Biochemist: The target is a resolvase/invertase-type recombinase catalytic domain-containing protein from Actinomycetes.

Its sequence is: MILPDSFCYSRFMRIGEAAAYLNMSVVGVRKAASEGRLPSRRTGSGQRVFDRTDLDAYLGRPPAPDKAPADRVEALYCRVSGSTGQESSLANQESMLRESASGAVYRVYKDRGSGLRETRAGLDRMLDDAAKGHFTVVRVVWRDRLARFGVAWIERYLSVVGVTVEVLREHGDKSLVEELMDDFMALLASFSGRFYRLRSKQNQRRLLDDAAARLEEG

The starting minibinder is: DEEREELLEEMLDGTRLLMKVVKHLYKFEVAQTGGNLSPEDIAEYKHMYNTLARLADKLQAKLDRVRQ

A model of the two together, with the target as the first chain:
Amino acid sequence: MILPDSFCYSRFMRIGEAAAYLNMSVVGVRKAASEGRLPSRRTGSGQRVFDRTDLDAYLGRPPAPDKAPADRVEALYCRVSGSTGQESSLANQESMLRESASGAVYRVYKDRGSGLRETRAGLDRMLDDAAKGHFTVVRVVWRDRLARFGVAWIERYLSVVGVTVEVLREHGDKSLVEELMDDFMALLASFSGRFYRLRSKQNQRRLLDDAAARLEEG
Amino acid sequence: DEEREELLEEMLDGTRLLMKVVKHLYKFEVAQTGGNLSPEDIAEYKHMYNTLARLADKLQAKLDRVRQ
Repeated sequence: MILPDSFCYSRFMRIGEAAAYLNMSVVGVRKAASEGRLPSRRTGSGQRVFDRTDLDAYLGRPPAPDKAPADRVEALYCRVSGSTGQESSLANQESMLRESASGAVYRVYKDRGSGLRETRAGLDRMLDDAAKGHFTVVRVVWRDRLARFGVAWIERYLSVVGVTVEVLREHGDKSLVEELMDDFMALLASFSGRFYRLRSKQNQRRLLDDAAARLEEG
Repeated sequence: DEEREELLEEMLDGTRLLMKVVKHLYKFEVAQTGGNLSPEDIAEYKHMYNTLARLADKLQAKLDRVRQ
């Protein structure tokens, strides 16, 4: 998957950041990546980025089983489409998400599509509640429950307000049309410098914590 | 025909989704600044929203013609 260079990648580190995180030279990190010992991805401009989980695995650390459980509050999002194909019922999606929950569930948001109804009232309410700080993670069974196209926009908005997205089951490759539509949506985003200048609430919190720690040392 | 209609519907839904995201970003920024968002930032949000709204209107018009 290719992500726009201008999107905030709170989980991802560039090669210099990865080198500092691993306590290795940049040359050493590049060698490990090129040899396949350290998984890496590329941005739309071809720049290498590294997932923190992969960096931790490279260091021999177990997966982080505890990401501050007291902070984790889940929102569950479910949607069915009335326009095409068969799909799981809303109740089935909710059950799958509740059974796999790893924190308190704040609310379940549901949308039902039809040829006569065009609103996504559940999504709209969820985005508003996210900005109010009611939960820290949105969970969906499949990524396309959030949107067929432009999911990255929703993920970016949620990141800005301090909420991550977790998908229970990932699907395979995108079709050519889906790729073109995602590129179109990314192009539209590039016309707004505002969207790219926003920082996620998680990054803001880290900066404040770092500043507080430095004052205590002084 | 039916493929054209489906594509137009998907593009329209995506455009309206972006409009929704822009509106939520604006509301968040207003709340974050206590209502003191700069005129330049307000204009940027307004431009983004209005541009997407015009695109949505064009897509809806094309969809209406296909459905006739």

Every structure and effect discussed here is predicted, and none rests on a measurement.

The first step is R16L, in the binder's first helix. What happens?

Structural biologist: Computed binding stays about the same. Leucine removes a positive charge, but the model cannot place the binder reliably with either residue, so contacts offer no explanation. The starting design remains the reference, the best so far.

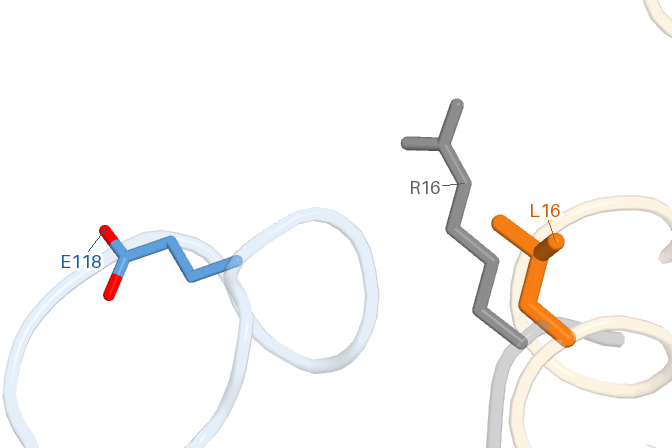
R16L near target Glu118, with the old side chain in gray, the new one in orange and target residues in blue. Throughout, dashed lines are the polar contacts of just the one model drawn; the text follows the consensus of the predictions, so the two can differ.

Biochemist: What about E10N, earlier in that helix?

Structural biologist: It is predicted to bind better and becomes the reference. The binder now has a well-defined placement, in which its Asn10 hydrogen-bonds to target Arg148 and rests against Phe149 and Met181. A neutral amide probably suits those nonpolar neighbors better than a charged glutamate.

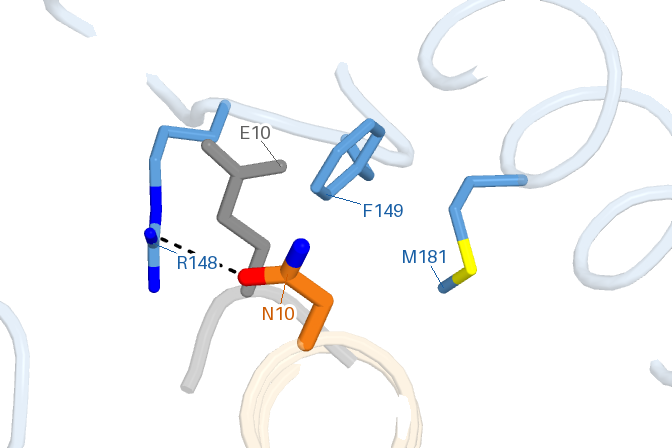
E10N with target Arg148, Phe149 and Met181.

Biochemist: With Asn10 in place, what does L17Y do?

Structural biologist: Computed binding goes down sharply. Binder Leu17, midway along the first helix, lies against target Gly150 and Ile154, whereas tyrosine leaves no dependable binding arrangement. Its large ring may not fit so close to the target's backbone.

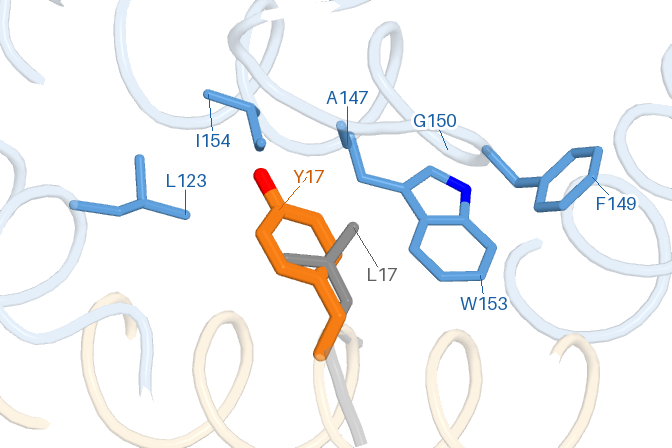
L17Y laid onto the earlier design's pose, with target residues including Gly150, Trp153 and Ile154.

Biochemist: And G14Y, one turn back?

Structural biologist: That variant is far less likely to bind, by the model. Binder Gly14 only grazes target Met185, and with tyrosine the placement of the whole binder becomes uncertain. Having no side chain may be what lets this part of the helix approach the target.

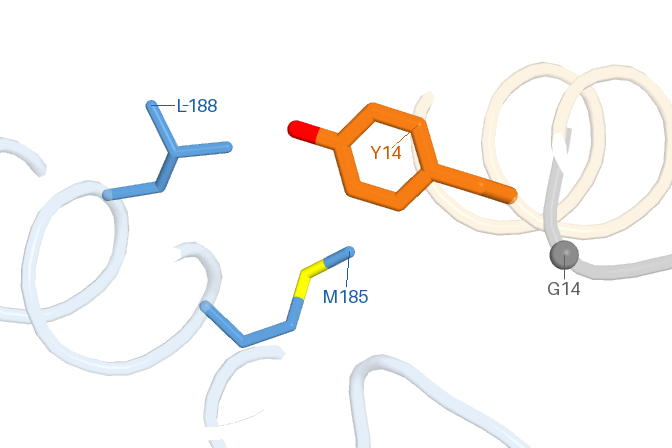
G14Y with target Met185 and Leu188.

Biochemist: How does L25S fare, further along the helix?

Structural biologist: It is expected to reduce affinity. Binder Leu25 sits against target Tyr157 and Phe195, while serine just brushes Tyr157 and Leu198. The binder shifts, bringing its Leu52 onto target Leu188, but a polar hydroxyl seems a poor match for the hydrophobic patch around position 25.

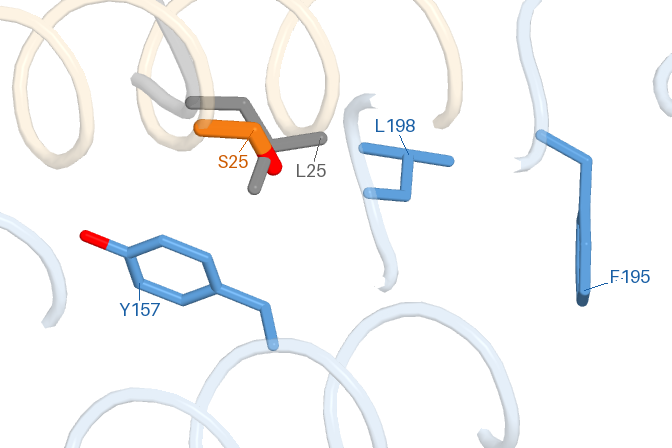
L25S with target Tyr157, Phe195 and Leu198.

Biochemist: What comes of M48Y, in the second helix?

Structural biologist: The design is predicted to bind much worse. Binder Met48 leans on target Arg194, and with tyrosine the model settles on no convincing complex. A rigid ring may be unable to follow a surface that flexible methionine can.

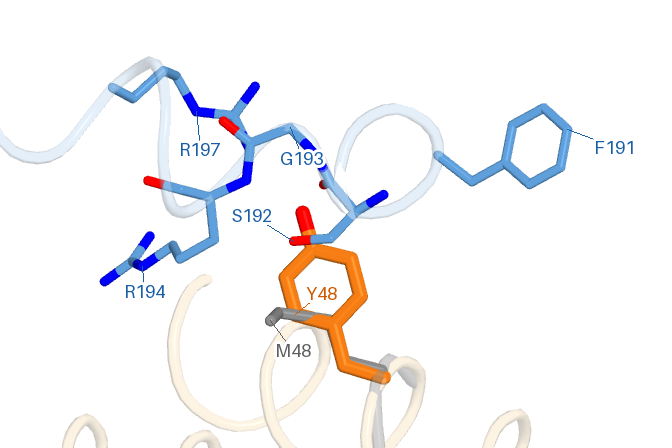
M48Y laid onto the earlier design's pose, with target residues including Ser192, Gly193 and Arg194.

Biochemist: Back in the first helix, what about L18A?

Structural biologist: Computed binding goes up a great deal, making this the reference. Binder Leu18 touches target Trp153 and Leu188, and alanine keeps only Trp153. The binder repositions, so its Val21 meets target Tyr157 while its Asn10 leaves target Met181. I infer that the smaller side chain lets the helix seat more comfortably.

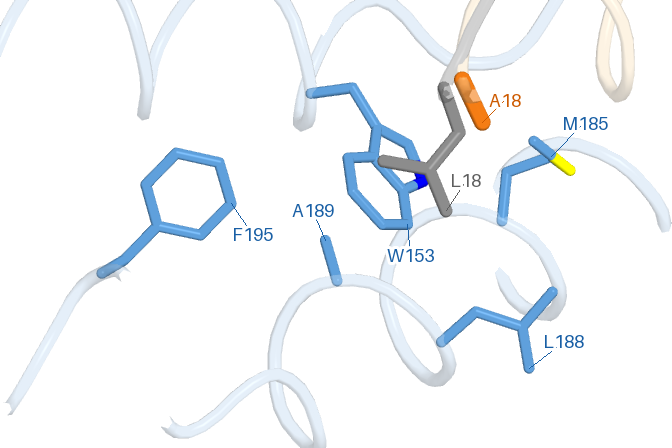
L18A with target residues including Trp153, Met185 and Leu188.

Biochemist: What does K20M do on that background?

Structural biologist: It is expected to enhance affinity, and it is carried forward. Binder Lys20 contacts target Leu123 and forms a salt bridge with Asp124. Methionine gives up the charge pair but touches both residues and reaches Leu127, which suggests that nonpolar contact matters more here.

Elsewhere, binder Asn10 regains target Met181, and binder Met48 meets target Ser192. Binder His24 trades a hydrogen bond to target Asp128 for one to the backbone of Asp124.

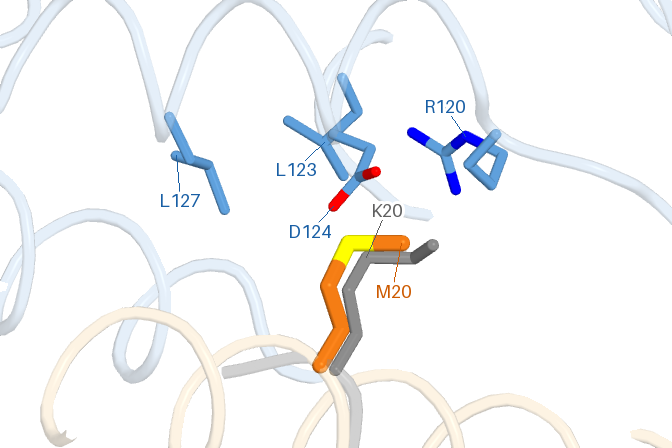
K20M with target Arg120, Leu123, Asp124 and Leu127.

Biochemist: And L55V, in the second helix?

Structural biologist: Predicted binding is essentially unchanged, so the reference keeps leucine. Binder Leu55 touches target Phe184, while the shorter valine makes no lasting contact with the target. That interaction appears to contribute little.

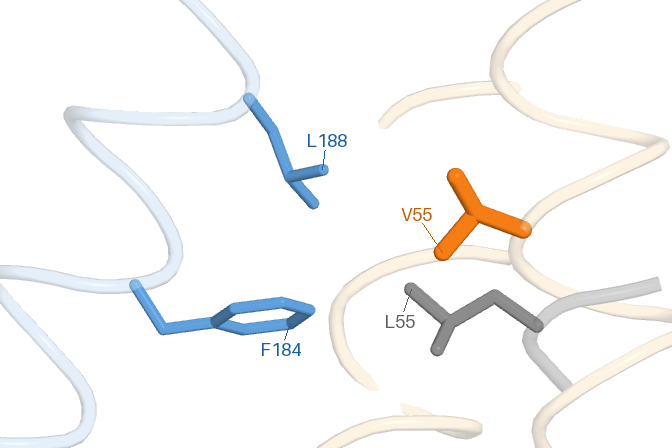
L55V with target Phe184 and Leu188.

Biochemist: E29D shortens an acidic side chain late in the first helix. What follows?

Structural biologist: The variant is about as likely to bind, by the model, and is not kept. Binder Glu29 forms a salt bridge with target Arg194 and touches Leu198, and aspartate holds neither.

As the binder moves, its Leu7 and Met11 gain target Phe149, and its Asn10 settles against target Arg148. Binder Asn10, Met11 and Leu17 lose target Met181, Phe184 and Gly150, respectively. The gains and losses may cancel.

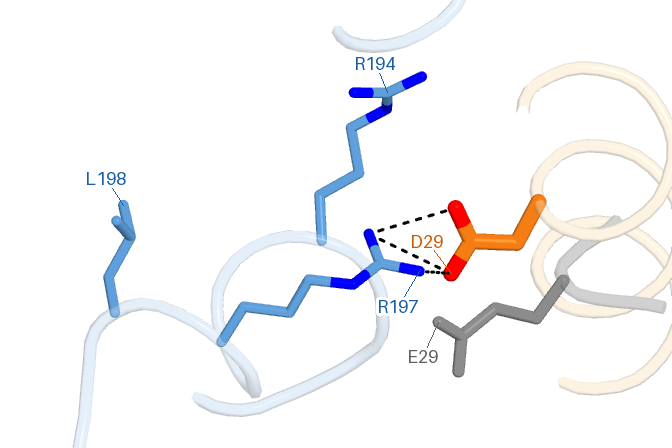
E29D with target Arg194, Arg197 and Leu198.

Biochemist: Returning to binder position 25, what about L25A?

Structural biologist: Computed binding holds roughly level, and the reference stands. Binder Leu25 now contacts target Tyr157, Phe195 and Leu198, of which alanine retains only Tyr157. Serine's cost may therefore reflect polarity more than size, although that substitution is on an earlier reference.

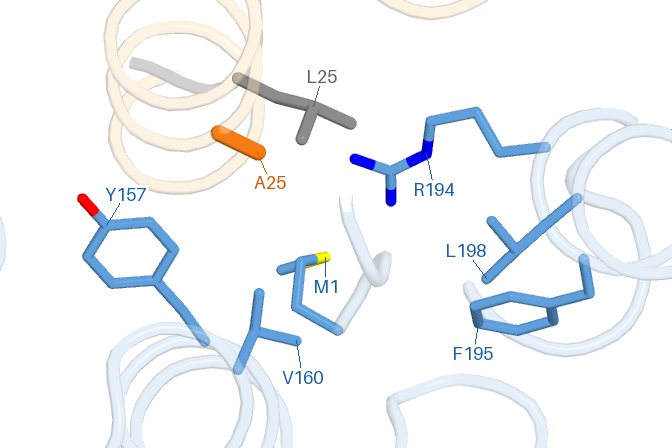
L25A with target residues including Tyr157, Phe195 and Leu198.

Biochemist: And next door, H24W?

Structural biologist: That design is predicted to bind worse. Both rings lie against target Asp124, Leu127, Asp128 and Tyr157, but tryptophan lacks histidine's hydrogen bonds to the side chain and backbone of Asp124.

The binder also shifts. Its Met20 leaves target Asp124 and its Lys27 loses a salt bridge to target Asp128, while its Asp13 and Met48 pick up target Leu116 and Phe195, respectively. The lost polar interactions probably outweigh the new packing.

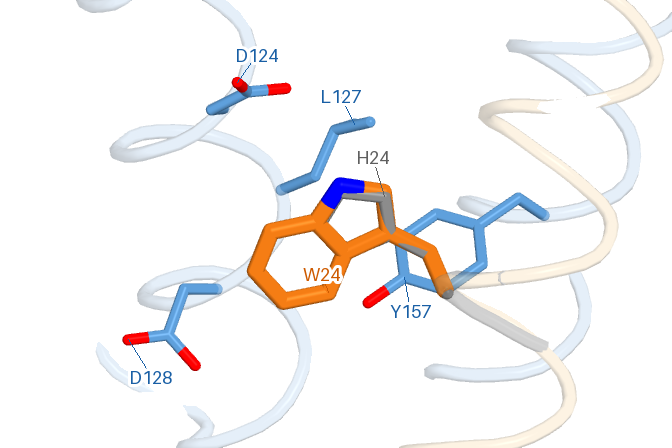
H24W, with the old binder laid onto the new pose, beside target Asp124, Leu127, Asp128 and Tyr157.

Biochemist: What is the effect of M20H?

Structural biologist: It is expected to reduce affinity greatly. Binder Met20 spans target Leu123, Asp124 and Leu127, whereas histidine scarcely reaches Asp124. Binder His24 also switches a hydrogen bond from the backbone of target Asp124 back to Asp128. Methionine, and to a lesser degree lysine, seems to supply a flexible nonpolar reach that histidine lacks.

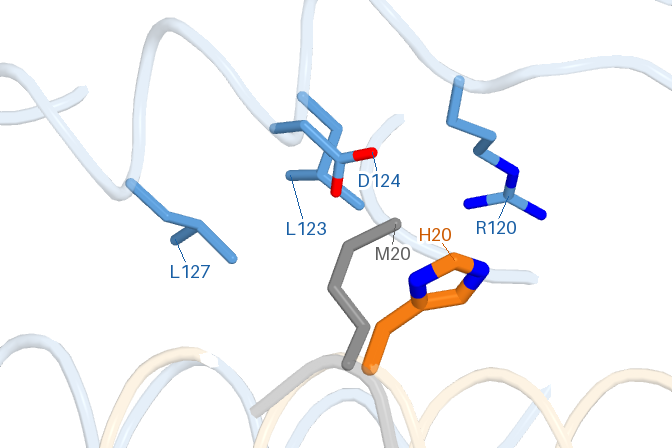
M20H with target Arg120, Leu123, Asp124 and Leu127.

Biochemist: How does G14L compare with the reference?

Structural biologist: By the model, it is much less likely to bind. Where glycine only skims target Met185, leucine touches Phe149, Met181, Phe184 and Met185, and the displaced binder brings its Ala18 onto Met185 too. The added contacts do not explain the drop. As with tyrosine, bulk here may keep the helix from its preferred seat.

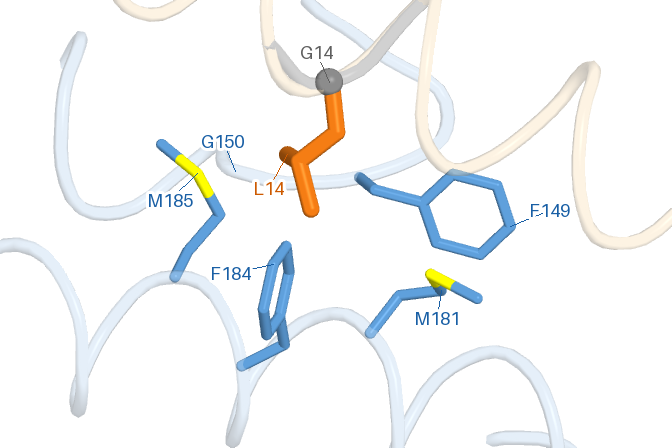
G14L, with the old binder laid onto the new pose, beside target residues including Phe149, Met181, Phe184 and Met185.

Biochemist: What about an aromatic ring, with L25F?

Structural biologist: Expected affinity hardly changes, so leucine stays. Phenylalanine keeps target Tyr157 and exchanges Phe195 and Leu198 for Arg156 and Val160. The position appears to accept nonpolar side chains of quite different sizes.

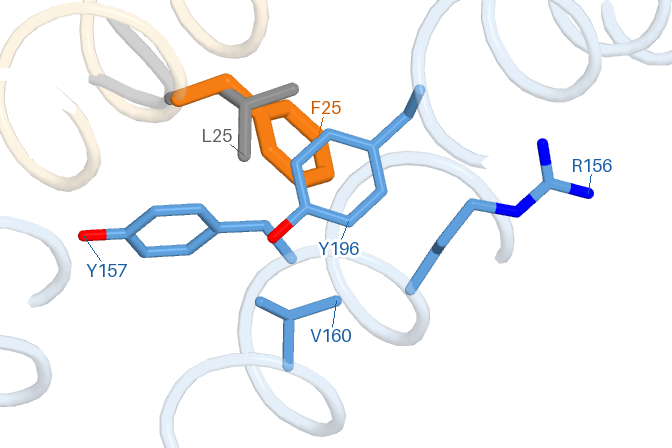
L25F, with the old binder laid onto the new pose, beside target Arg156, Tyr157, Val160 and Tyr196.

Biochemist: And the substitution L17V?

Structural biologist: Computed binding goes up, and this becomes the reference. Binder Leu17 contacts target Ala147, Gly150 and Ile154, while valine sits against Leu123 and Ile154.

The binder adjusts so that its Leu7 and Met11 meet target Phe149 and its Asn10 rests on target Arg148. Binder Asn10, Met11 and Leu52 let go of target Met181, Phe184 and Leu188, respectively. Together with the tyrosine result, this suggests a tight site suited to a compact hydrophobic residue.

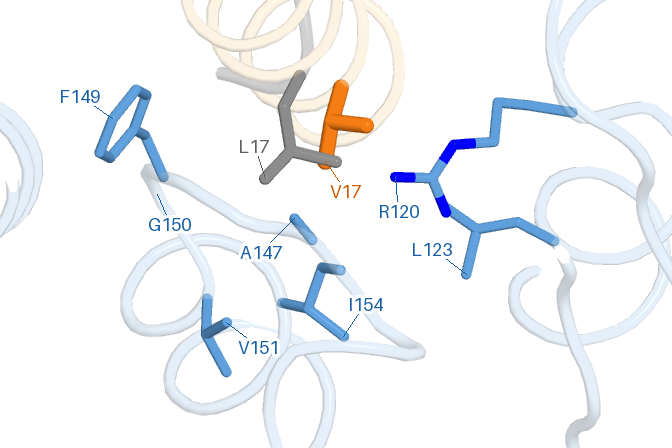
L17V with target residues including Leu123, Ala147, Gly150 and Ile154.

Biochemist: Which design comes out best overall?

Structural biologist: The one from that step, which carries E10N, L17V, L18A and K20M and is predicted to bind far better than the start.

Its sequence is: DEEREELLENMLDGTRVAMMVVKHLYKFEVAQTGGNLSPEDIAEYKHMYNTLARLADKLQAKLDRVRQ

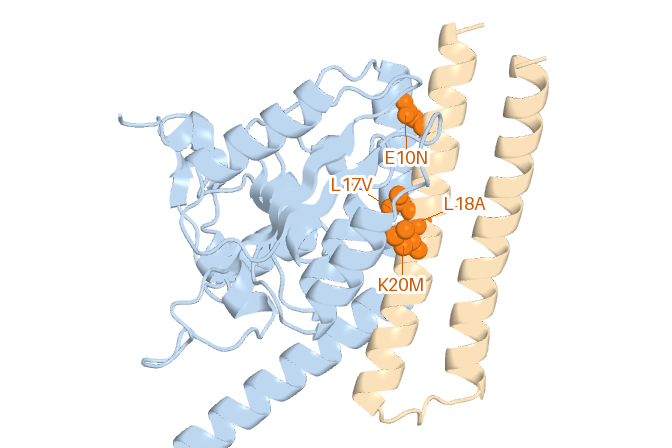
The whole final complex, with the target in pale blue, the binder in pale orange and the side chains that differ from the start as orange spheres.

Biochemist: So what does this target want from a binder?

Structural biologist: The predictions favor a closely seated first helix, which carries most of a confidently modelled interface. Binder Leu7 and Met11 cover target Phe149 and Met181. Binder Val17, Ala18, Val21 and Val22 line the surface around target Trp153 and Ile154, and binder Leu25 and Phe28 extend that nonpolar strip to target Val160.

Salt bridges border it, joining binder Asp13 to target Arg120, binder Lys27 to target Asp128, and binder Glu29, Asp41 and Glu44 to target Arg194. Not every contact is essential, since shortening binder Glu29 or Leu55 makes little predicted difference.

On the binder, the model prefers a neutral amide at 10, glycine at 14, a compact hydrophobic residue at 17 and alanine at 18. It also favors a long nonpolar chain at 20, a hydrogen-bonding histidine at 24, a nonpolar residue at 25 and methionine at 48. The predictions argue against bulk at 14, 17 and 18, even where it adds contacts, and against histidine at 20, tryptophan at 24, serine at 25 and tyrosine at 48.